How do you grip a patch of protein that mixes greasy side chains, backbone groups in need of hydrogen bonds and a rim of charges? That is the problem a nanobody faces at this site on the alpha subunit of a bacterial prolyl 4-hydroxylase. The structures and changes in binding described here are all predictions, and none has been measured.

The target sequence: MNQAIYSKITDALVDDGYIVIENAISKNLSHLLLQDAKIESNFRRAGISNFPALHIDTNRRRDKIHWLDDDGSVRSEFLAFADGLKEYLNKTLFLVLTYYESHYAIYNTGDFYETHVDAFKNSVNRVVTTVYYLNEGWREGDGGELVIYDEHNNFLKKVPPKANTLVVFLSEKFPHEVLPAIKKRYSIAGWFRVDKVA

The starting nanobody: QVQLQESGGGLVQAGGSLRLSCAASGTIDSNSRMGWYRQAPGKEREFVATITNEGIAIYADSVKGRFTISRDNAKNTVYLQMNSLKPEDTAVYYCAVAQITPKPKMYWGQGTQVTVSS

A model of the two together, with the target as the first chain:
């Protein structure tokens, strides 16, 4: 169904290891996800480690998150897109992705996330990272950009968090950070994983 | 560069079994995947099975329960045990290696013919 965008993502992962796609899925989907995120009441601060005990360090990251379930809502529509991508990447690149996990993330004014790598030492087999942005009416100067670096920390890309923008990158290869914004910023961060236990 | 050599193809009656092998020469990192595709006459190449260095495997729905992929990391060799073969399994079977780092890259074998007679 989404073969054109899945093929585009696949080619970019092979060629560059990352891609930024504006107008990626649908404006209606991003709008409904934004409304869903605004009414969700169970956000909490994200940890900075991958072990079960929650470890919060607001000097390193300040977002609040809510993990997504396949609940038959608009969340399920987004998760179906991700599932199709998982199947496509497995068939084309042999990635052996066994599942996808994702959460809403909210950054309030001035919140940030310092430079990090998603699949480094303490990450449980994250292979591909996705970020889907929900912010409507985002203007130059509002901040909140995702900054992507290569493995030597050289600048590659600065991505404003505009609605219906999808970012996909190999989790092991790309340090990245979230810069402070002047207003509240909504996104979905997600990871395709391979787990030995599964 | 990685070079791949398949073996074990042939002619077998429906219901029978074959075991394919594929030896890889060259350097294969610990994050590589090894696997199999197949191409039947007049059809596009299709995914069959893939296995990680750690032994996590995925299969196409059409072969689940009948085919088993395994891997000997010391020999850089992947195996495909094909049981309960059907005429629709007739195809050229291609070995493949996918390296993920530094970039995704696929290496392909020359293929080995599997023919399942009715």
């Amino acid at each position: 169904m989404n073969q054109a965008i899945y093929s585009k993502i696949t080619d970019a992962l092979v060629d560059d290891g990352y891609i930024v796609i504006e107008n990626a899925i649908s404006k209606n989907l991003s709008h409904l996800l934004l409304q869903d995120a605004k009414i969700e009441s169970n956000f909490r601060r994200a940890g900075i480690s991958n072990f079960p005990a929650l470890h919060i360090d607001t000097n390193r990251r300040r977002d609040k998150i809510h993990w997504l379930d396949d609940d038959g809502s608009v969340r399920s529509e987004f998760l179906a897109f991700a599932d199709g991508l998982k199947e496509y990447l497995n068939k084309t690149l042999f990635l052996v992705l066994t599942y996808y996990e994702s959460h809403y993330a909210i950054y309030n004014t001035g919140d940030f996330y310092e430079t990090h790598v998603d699949a480094f030492k303490n990450s449980v087999n994250r292979v591909v990272t996705t970020v889907y942005y929900l912010n409507e009416g985002w203007r130059e100067g509002d901040g909140g950009e995702l900054v992507i670096y290569d493995e030597h920390n050289n600048f590659l890309k600065k991505v404003p968090p505009k609605a219906n923008t999808l970012v996909v990158f190999l989790s092991e290869k790309f340090p990245h950070e979230v810069l402070p914004a002047i207003k509240k910023r909504y996104s979905i961060a997600g990871w395709f994983r391979v787990d030995k236990v599964a | 560069q990685v070079q791949l050599q398949e073996s074990g193809g042939g002619l077998v009656q429906a219901g029978g079994s074959l075991r394919l092998s594929c030896a890889a020469s060259g350097t294969i990192d610990s994050n590589s995947r090894m696997g199999w595709y197949r191409q039947a006459p007049g059809k596009e190449r299709e995914f069959v099975a893939t296995i990680t260095n750690e032994g996590i495997a995925i299969y196409a729905d059409s072969v689940k329960g009948r085919f088993t992929i395994s891997r000997d990391n010391a020999k850089n060799t992947v195996y495909l045990q094909m049981n309960s073969l059907k005429p629709e399994d007739t195809a050229v079977y291609y070995c493949a290696v996918a390296q993920i780092t530094p970039k995704p890259k696929m290496y392909w074998g020359q293929g080995t013919q599997v023919t399942v007679s009715s």

Numbering is sequential along each chain, with no antibody scheme. At the start, the nanobody's Arg33, Tyr37, Phe47, Thr50 and Met106 gather around target Phe94. CDR2 lies over target Val96, and CDR3 reaches toward Leu13 and Leu170. Mutations are always in the nanobody, and each round is compared with the baseline, the best design so far.

Round 1 changes Ala96 to Thr and Pro102 to Gln, both in CDR3. Ala96 rests against target Phe94, while Pro102 only grazes Lys173. The pair appears detrimental to predicted binding. No reliable complex emerges; a branched threonine might crowd Phe94, but the two effects cannot be separated.

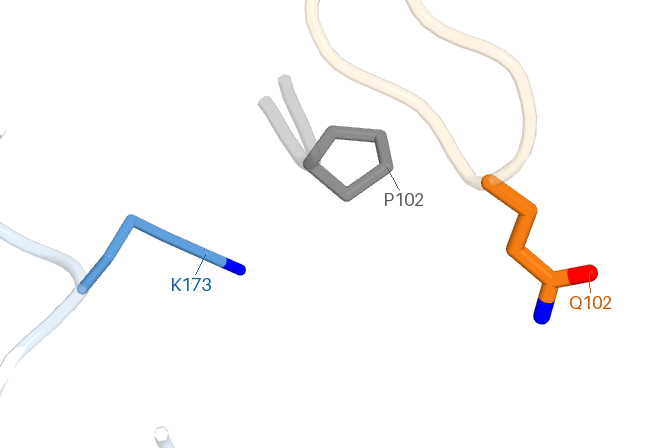
Pro102 to Gln near target Lys173, overlaid on the baseline pose, with the old side chain gray, the new one orange and target residues blue. Here and below, any dashes link polar atoms that lie close in one sampled model; the text follows the consensus of the predictions, so the two can differ.

Round 2 changes Pro104 to Val in CDR3, where proline sits against target Leu13, Val14, Leu93 and Leu170. My guess from the prediction is that this greatly strengthens binding. Valine keeps the leucine contacts and adds a backbone-to-backbone hydrogen bond with Leu13, probably because it has the NH that proline lacks. Nearby, binder Ile100 reaches Leu170 and Lys103 reaches Asp16. Val104 joins the baseline.

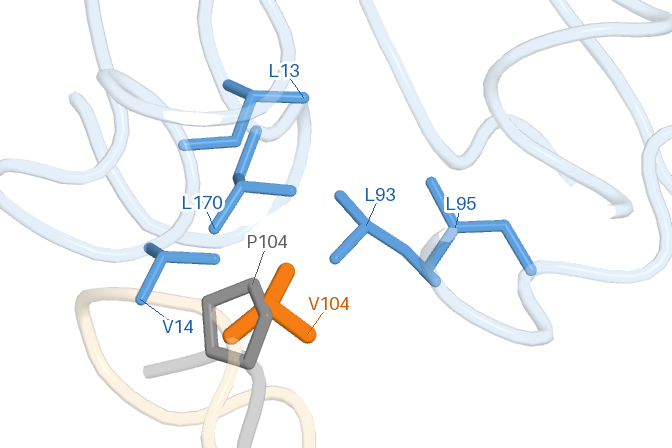
Pro104 to Val among target Leu13, Val14, Leu93, Leu95 and Leu170.

Round 3 changes Gly35 to Ser in CDR1 and Ile58 to Val in CDR2. Gly35 skims target Phe94, and Ile58 covers Asn90 and Val96. Were the binder to take on both, the expected result would be a large loss of binding. The pose becomes uncertain. Serine may intrude on Phe94, or the shorter valine may leave a gap.

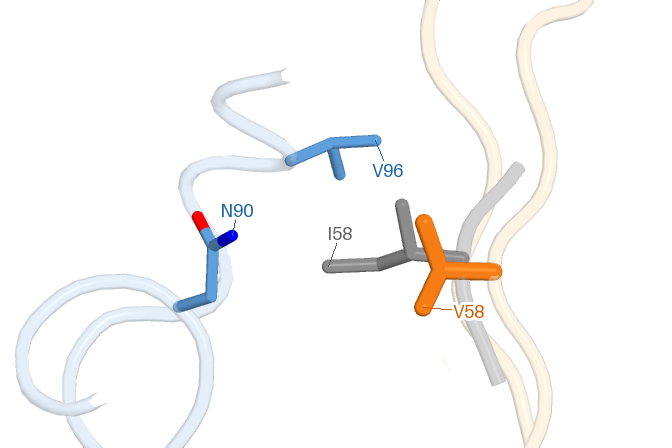
Ile58 to Val beside target Asn90 and Val96.

Round 4 changes Ile56 to Thr in CDR2 and Pro102 to Val. Ile56 lies along target Val194, Asp195 and Lys196, while Pro102 hovers near Glu151 and Lys173. For binding to the target, the pair is predicted to be beneficial. Thr56 touches Val96 and Val194 and hydrogen bonds to the Asp195 backbone. Val102 settles against Lys173, and Val104 gains Leu95, although Lys103 lets go of Asp15 and Asp16. Either mutation could be responsible, and both enter the baseline.

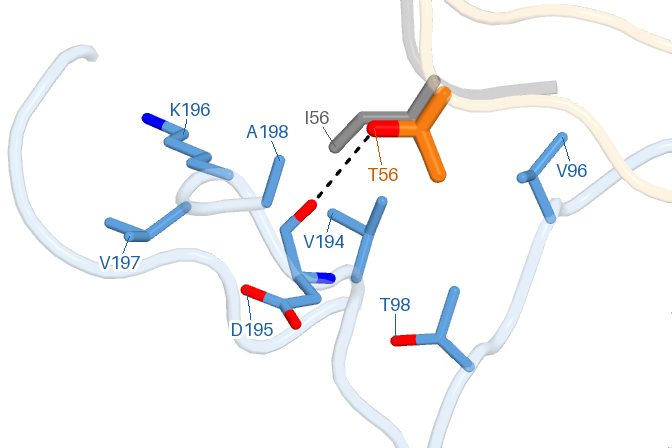
Ile56 to Thr near target Val96, Val194, Asp195 and Lys196.

Round 5 takes Thr56 back to Ile, removing the hydroxyl beside the target's Asp195 backbone. The reversal appears inconsequential for modelled binding. Isoleucine keeps Val96 and Val194 and trades the hydrogen bond for contact with Lys196 and Val197. That looks like an even exchange, which suggests Val102 mattered more in round 4. Thr56 stays.

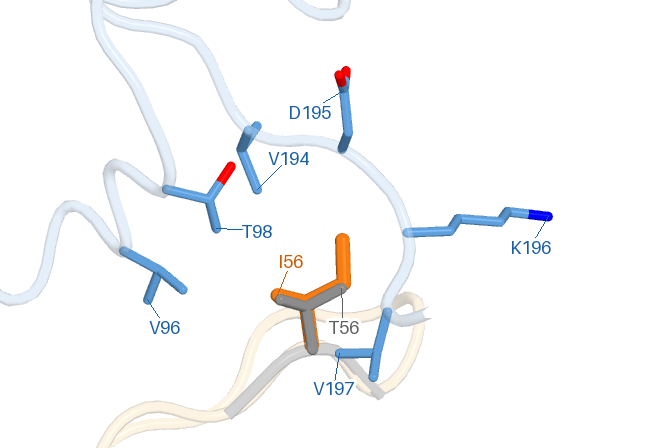
Thr56 to Ile near target Val96, Val194, Lys196 and Val197.

Round 6 changes Ile58 to Leu and Val102 to Tyr. The old residues touch target Asn90 and Val96, and Lys173, respectively. My guess, going by the model, is that the pair leaves binding about unchanged. Leucine covers the same residues as its isomer, while tyrosine only brushes the charged rim, so its ring presumably adds little. Neither is kept.

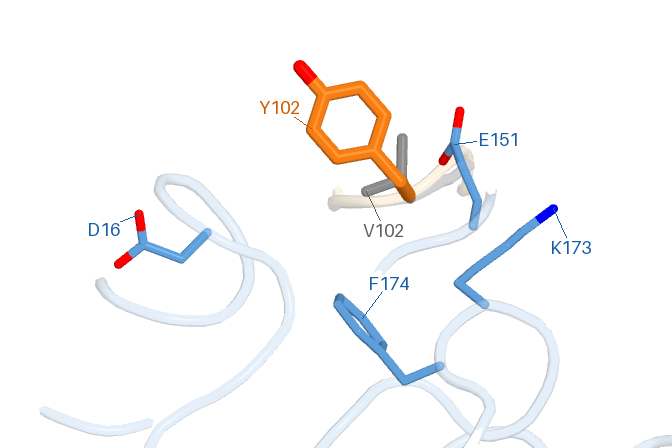
Val102 to Tyr near target Asp16, Glu151, Lys173 and Phe174.

Round 7 changes Thr52 to Tyr in CDR2 and Lys103 to Asp in CDR3. Thr52 leans on target Val96, and Lys103 currently touches Val14. Were the binder to adopt these, the predicted result would be a severe loss of binding. There is no dependable pose to inspect. The ring may not fit beside Val96, and aspartate would put negative charge near target Asp15 and Asp16.

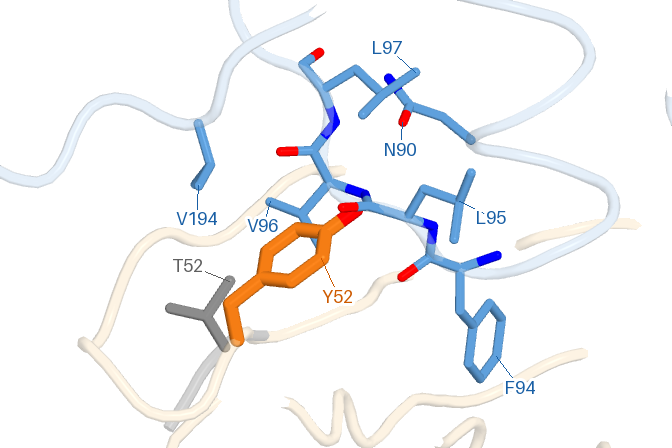
Thr52 to Tyr overlaid on the baseline pose, near target Phe94, Val96 and Val194.

Round 8 changes Ile100 to Tyr and Val104 to Leu. Both CDR3 residues touch target Leu95 and Leu170, and Val104 also meets Leu13 and Leu93. For binding, this combination is computed to be very harmful. Tyr100 shifts to Val127, while Leu104 touches only Val14 and Leu93 and loses the Leu13 hydrogen bond. New hydrogen bonds from Thr101 to target Lys173 and from Lys103 to Asp15 do not compensate. The added bulk probably unseats the loop.

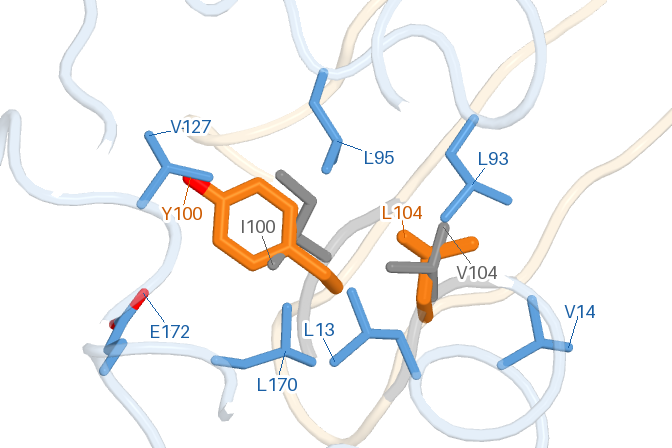
Val104 to Leu and Ile100 to Tyr around target Leu13, Leu93, Leu95, Val127 and Leu170.

Round 9 changes Gly35 to Phe, at the fringe of target Phe94, and Thr52 to Tyr, against Val96. Together they appear strongly detrimental to predicted binding. The model finds no convincing arrangement, plausibly because rings need more room than these small residues occupy.

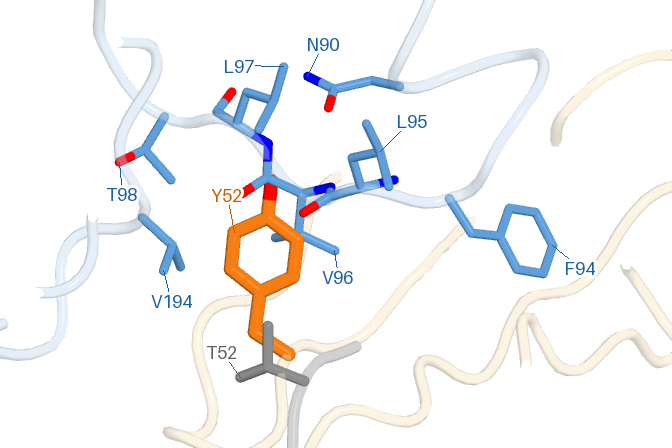
Thr52 to Tyr overlaid on the baseline pose, beside target Phe94, Leu95 and Val96.

Round 10 changes Thr52 to Phe over target Val96 and Val104 to Trp in the cluster of target leucines. My guess from the computation is that this sharply weakens binding. Again the complex cannot be placed with confidence. Every ring tried at 52 has fared this way, but always with a second mutation, and here tryptophan could easily overfill the cluster.

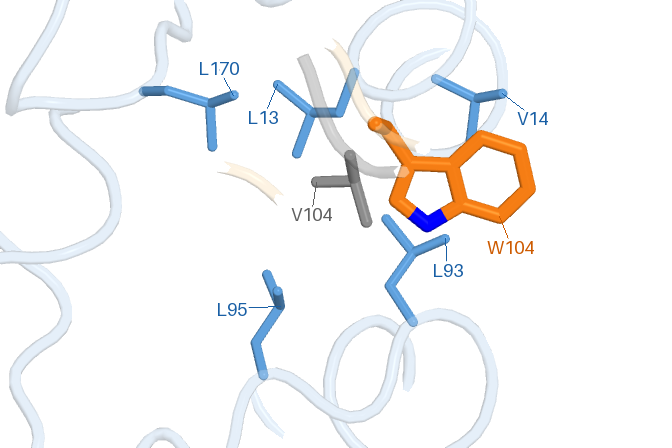
Val104 to Trp overlaid on the baseline pose, among target Leu13, Leu93, Leu95 and Leu170.

Round 11 changes Thr101 to Gly and Val102 to Pro in CDR3. Thr101 has only glancing contact with target Leu170 and Lys173, and Val102 rests on Lys173. Were the binder to take on the pair, the modelled result would be an improvement in binding. Pro102 touches both Glu151 and Lys173, and Lys103 regains Asp15, Asp16 and its hydrogen bond to the Asp15 backbone, though Ile100 leaves Leu170. Flexible glycine next to rigid proline may let the loop turn more comfortably. Both enter the baseline.

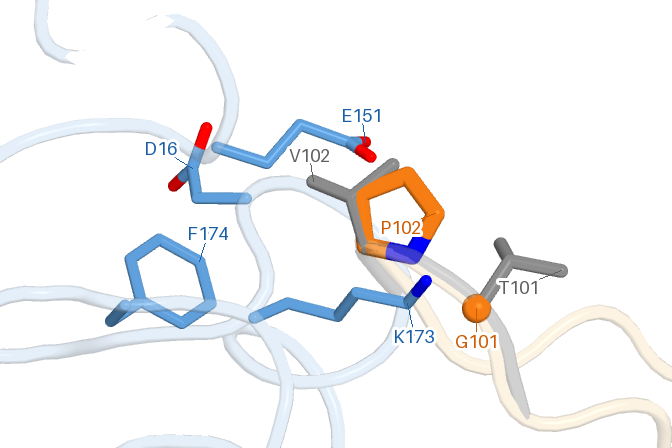
Thr101 to Gly and Val102 to Pro near target Asp16, Glu151 and Lys173.

Round 12 changes Thr50 to Ile and Thr56 to Ile in CDR2. Thr50 touches target Phe94 and Val96, while Thr56 touches Val96 and Val194 and bonds to Asp195. For binding, the pair is expected to be highly damaging. Ile50 keeps the same neighbours, Ile56 loses the hydrogen bond, and Pro102 slips off Glu151 and Lys173. Since Ile56 alone was neutral on an earlier baseline, I suspect the extra bulk at 50.

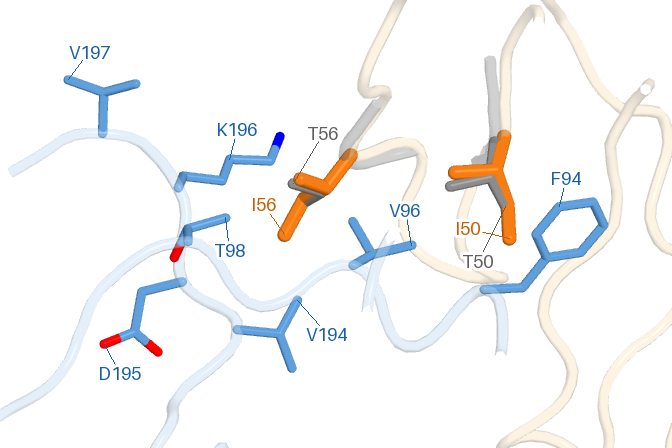
Thr50 to Ile and Thr56 to Ile along target Phe94, Val96, Val194 and Asp195.

Round 13 changes only Thr50 to Phe, against target Phe94 and Val96. This appears very detrimental to computed binding. The ring still touches both, but Thr56 loses Val194 and its Asp195 hydrogen bond, and Arg33 loses side-chain contact with Leu95 while gaining a bond to the Phe94 backbone. A larger residue here seems to wedge CDR2 away, however well its greasiness matches the surface.

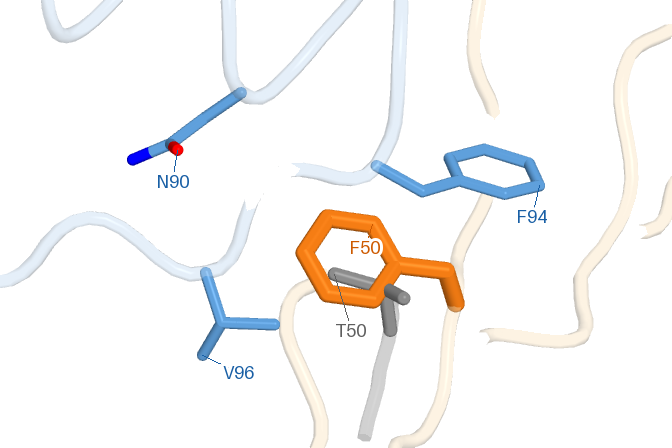
Thr50 to Phe beside target Asn90, Phe94 and Val96.

Round 14 changes Glu54 to Leu and Ile58 to Tyr in CDR2. Glu54 scarcely reaches target Val197, and Ile58 covers Asn90 and Val96. My guess, based on the prediction, is that the pair weakens binding. Leu54 finds Lys196, and Tyr58 keeps Asn90 and hydrogen bonds to Glu87, but both Tyr58 and Arg33 come off Val96. An exposed polar bond may be poor payment for uncovering that valine, though Leu54 could share the blame.

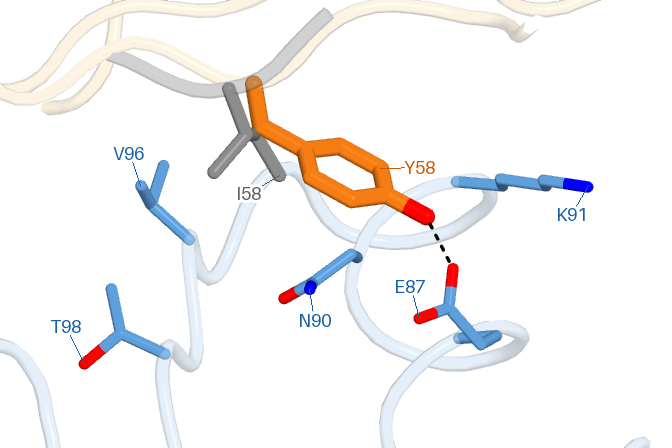
Ile58 to Tyr near target Glu87, Asn90 and Val96.

Round 15 changes Val104 to Ala, where valine meets target Leu13, Leu93, Leu95 and Leu170. Were the binder to accept this, the predicted result would be a large drop in binding. Alanine keeps the Leu13 backbone hydrogen bond but nestles only against Leu93. The bond alone is apparently insufficient, and the side chain must also fill the space.

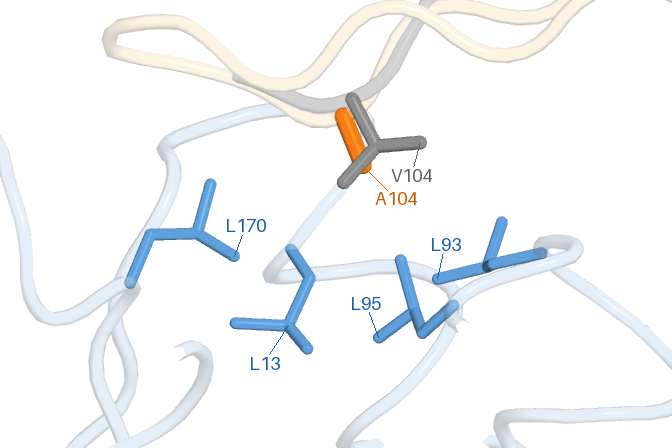
Val104 to Ala among target Leu13, Leu93, Leu95 and Leu170.

Round 16 changes Pro102 to Ser, next to target Glu151 and Lys173. For binding, the mutation is predicted to be inconsequential. Serine keeps Lys173 and hydrogen bonds to Glu151, perhaps just offsetting the loss of proline's rigidity. Pro102 stays.

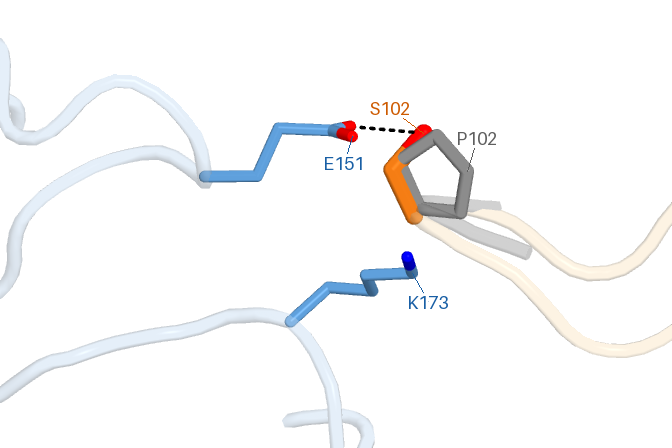
Pro102 to Ser beside target Glu151 and Lys173.

Round 17 changes Asn31 to Ile in CDR1, where asparagine just skirts target Glu172. This appears to make little difference to modelled binding. Isoleucine makes no lasting target contact, so the position probably lies outside the working interface. Asn31 stays.

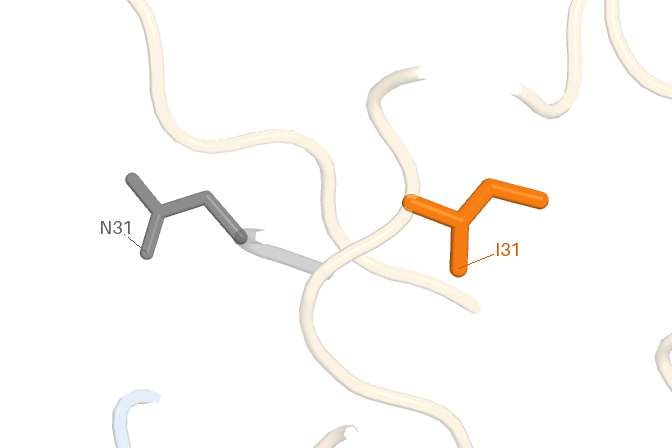
Asn31 to Ile with the old binder overlaid on the new pose and no target residue close enough to draw.

Round 18 changes Ala98 to Tyr and Lys103 to Ile in CDR3. Ala98 lightly brushes target Leu93 and Phe94, while Lys103 lies against Asp15 and Asp16 and bonds to the Asp15 backbone. My guess from the model is that the pair badly weakens binding. No trustworthy pose results. Tyrosine may crowd Phe94, or isoleucine may suit the acidic neighbours poorly.

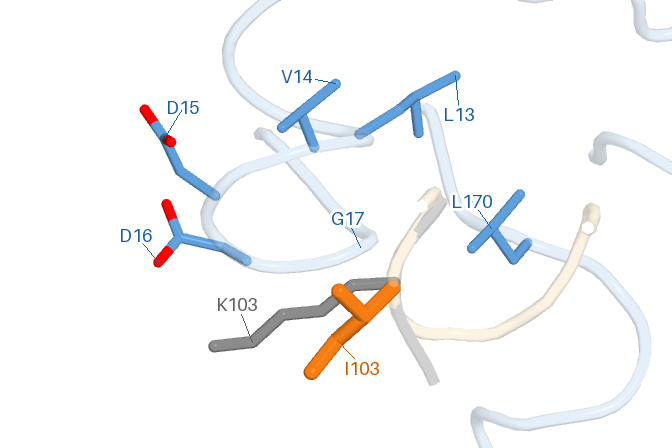
Lys103 to Ile overlaid on the baseline pose, near target Val14, Asp15 and Asp16.

The best design overall is the round 11 baseline, which differs from the start by Ile56 to Thr, Thr101 to Gly and Pro104 to Val. It has a confidently modelled interface and is predicted to bind far better than the starting nanobody.

Its sequence: QVQLQESGGGLVQAGGSLRLSCAASGTIDSNSRMGWYRQAPGKEREFVATITNEGTAIYADSVKGRFTISRDNAKNTVYLQMNSLKPEDTAVYYCAVAQIGPKVKMYWGQGTQVTVSS

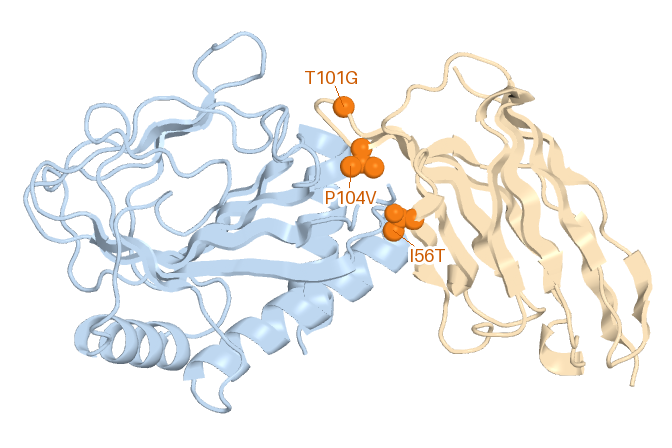
The final complex, with the target pale blue, the binder pale orange and side chains that differ from the start as orange spheres.

For this target, the predictions favor a close fit over added bulk. The clearest preference is valine at binder position 104, which bonds to the Leu13 backbone and fills the space among Leu13, Leu93, Leu95 and Leu170. Proline and alanine do much worse, as do designs carrying leucine or tryptophan there.

Target Phe94 and Val96 form the other anchor. Binder Arg33, Tyr37, Phe47 and Met106 surround Phe94, with Arg33 and Tyr37 also bonding to nearby target backbone, though none of these was varied. The predictions favor keeping Thr50 small and an aliphatic isoleucine or leucine at 58. They also argue against enlarging Gly35, Thr52, Ala96, Ala98 or Ile100, although that evidence comes only from paired mutations.

The rim is more forgiving: threonine or isoleucine serves at 56, and Gly101 pairs well with proline or serine at 102. Lysine remains the safest choice at 103, facing target Asp15 and Asp16. Above all, avoid putting large rings into the snug centre or giving up hydrophobic contact for a hydrogen bond at the edge.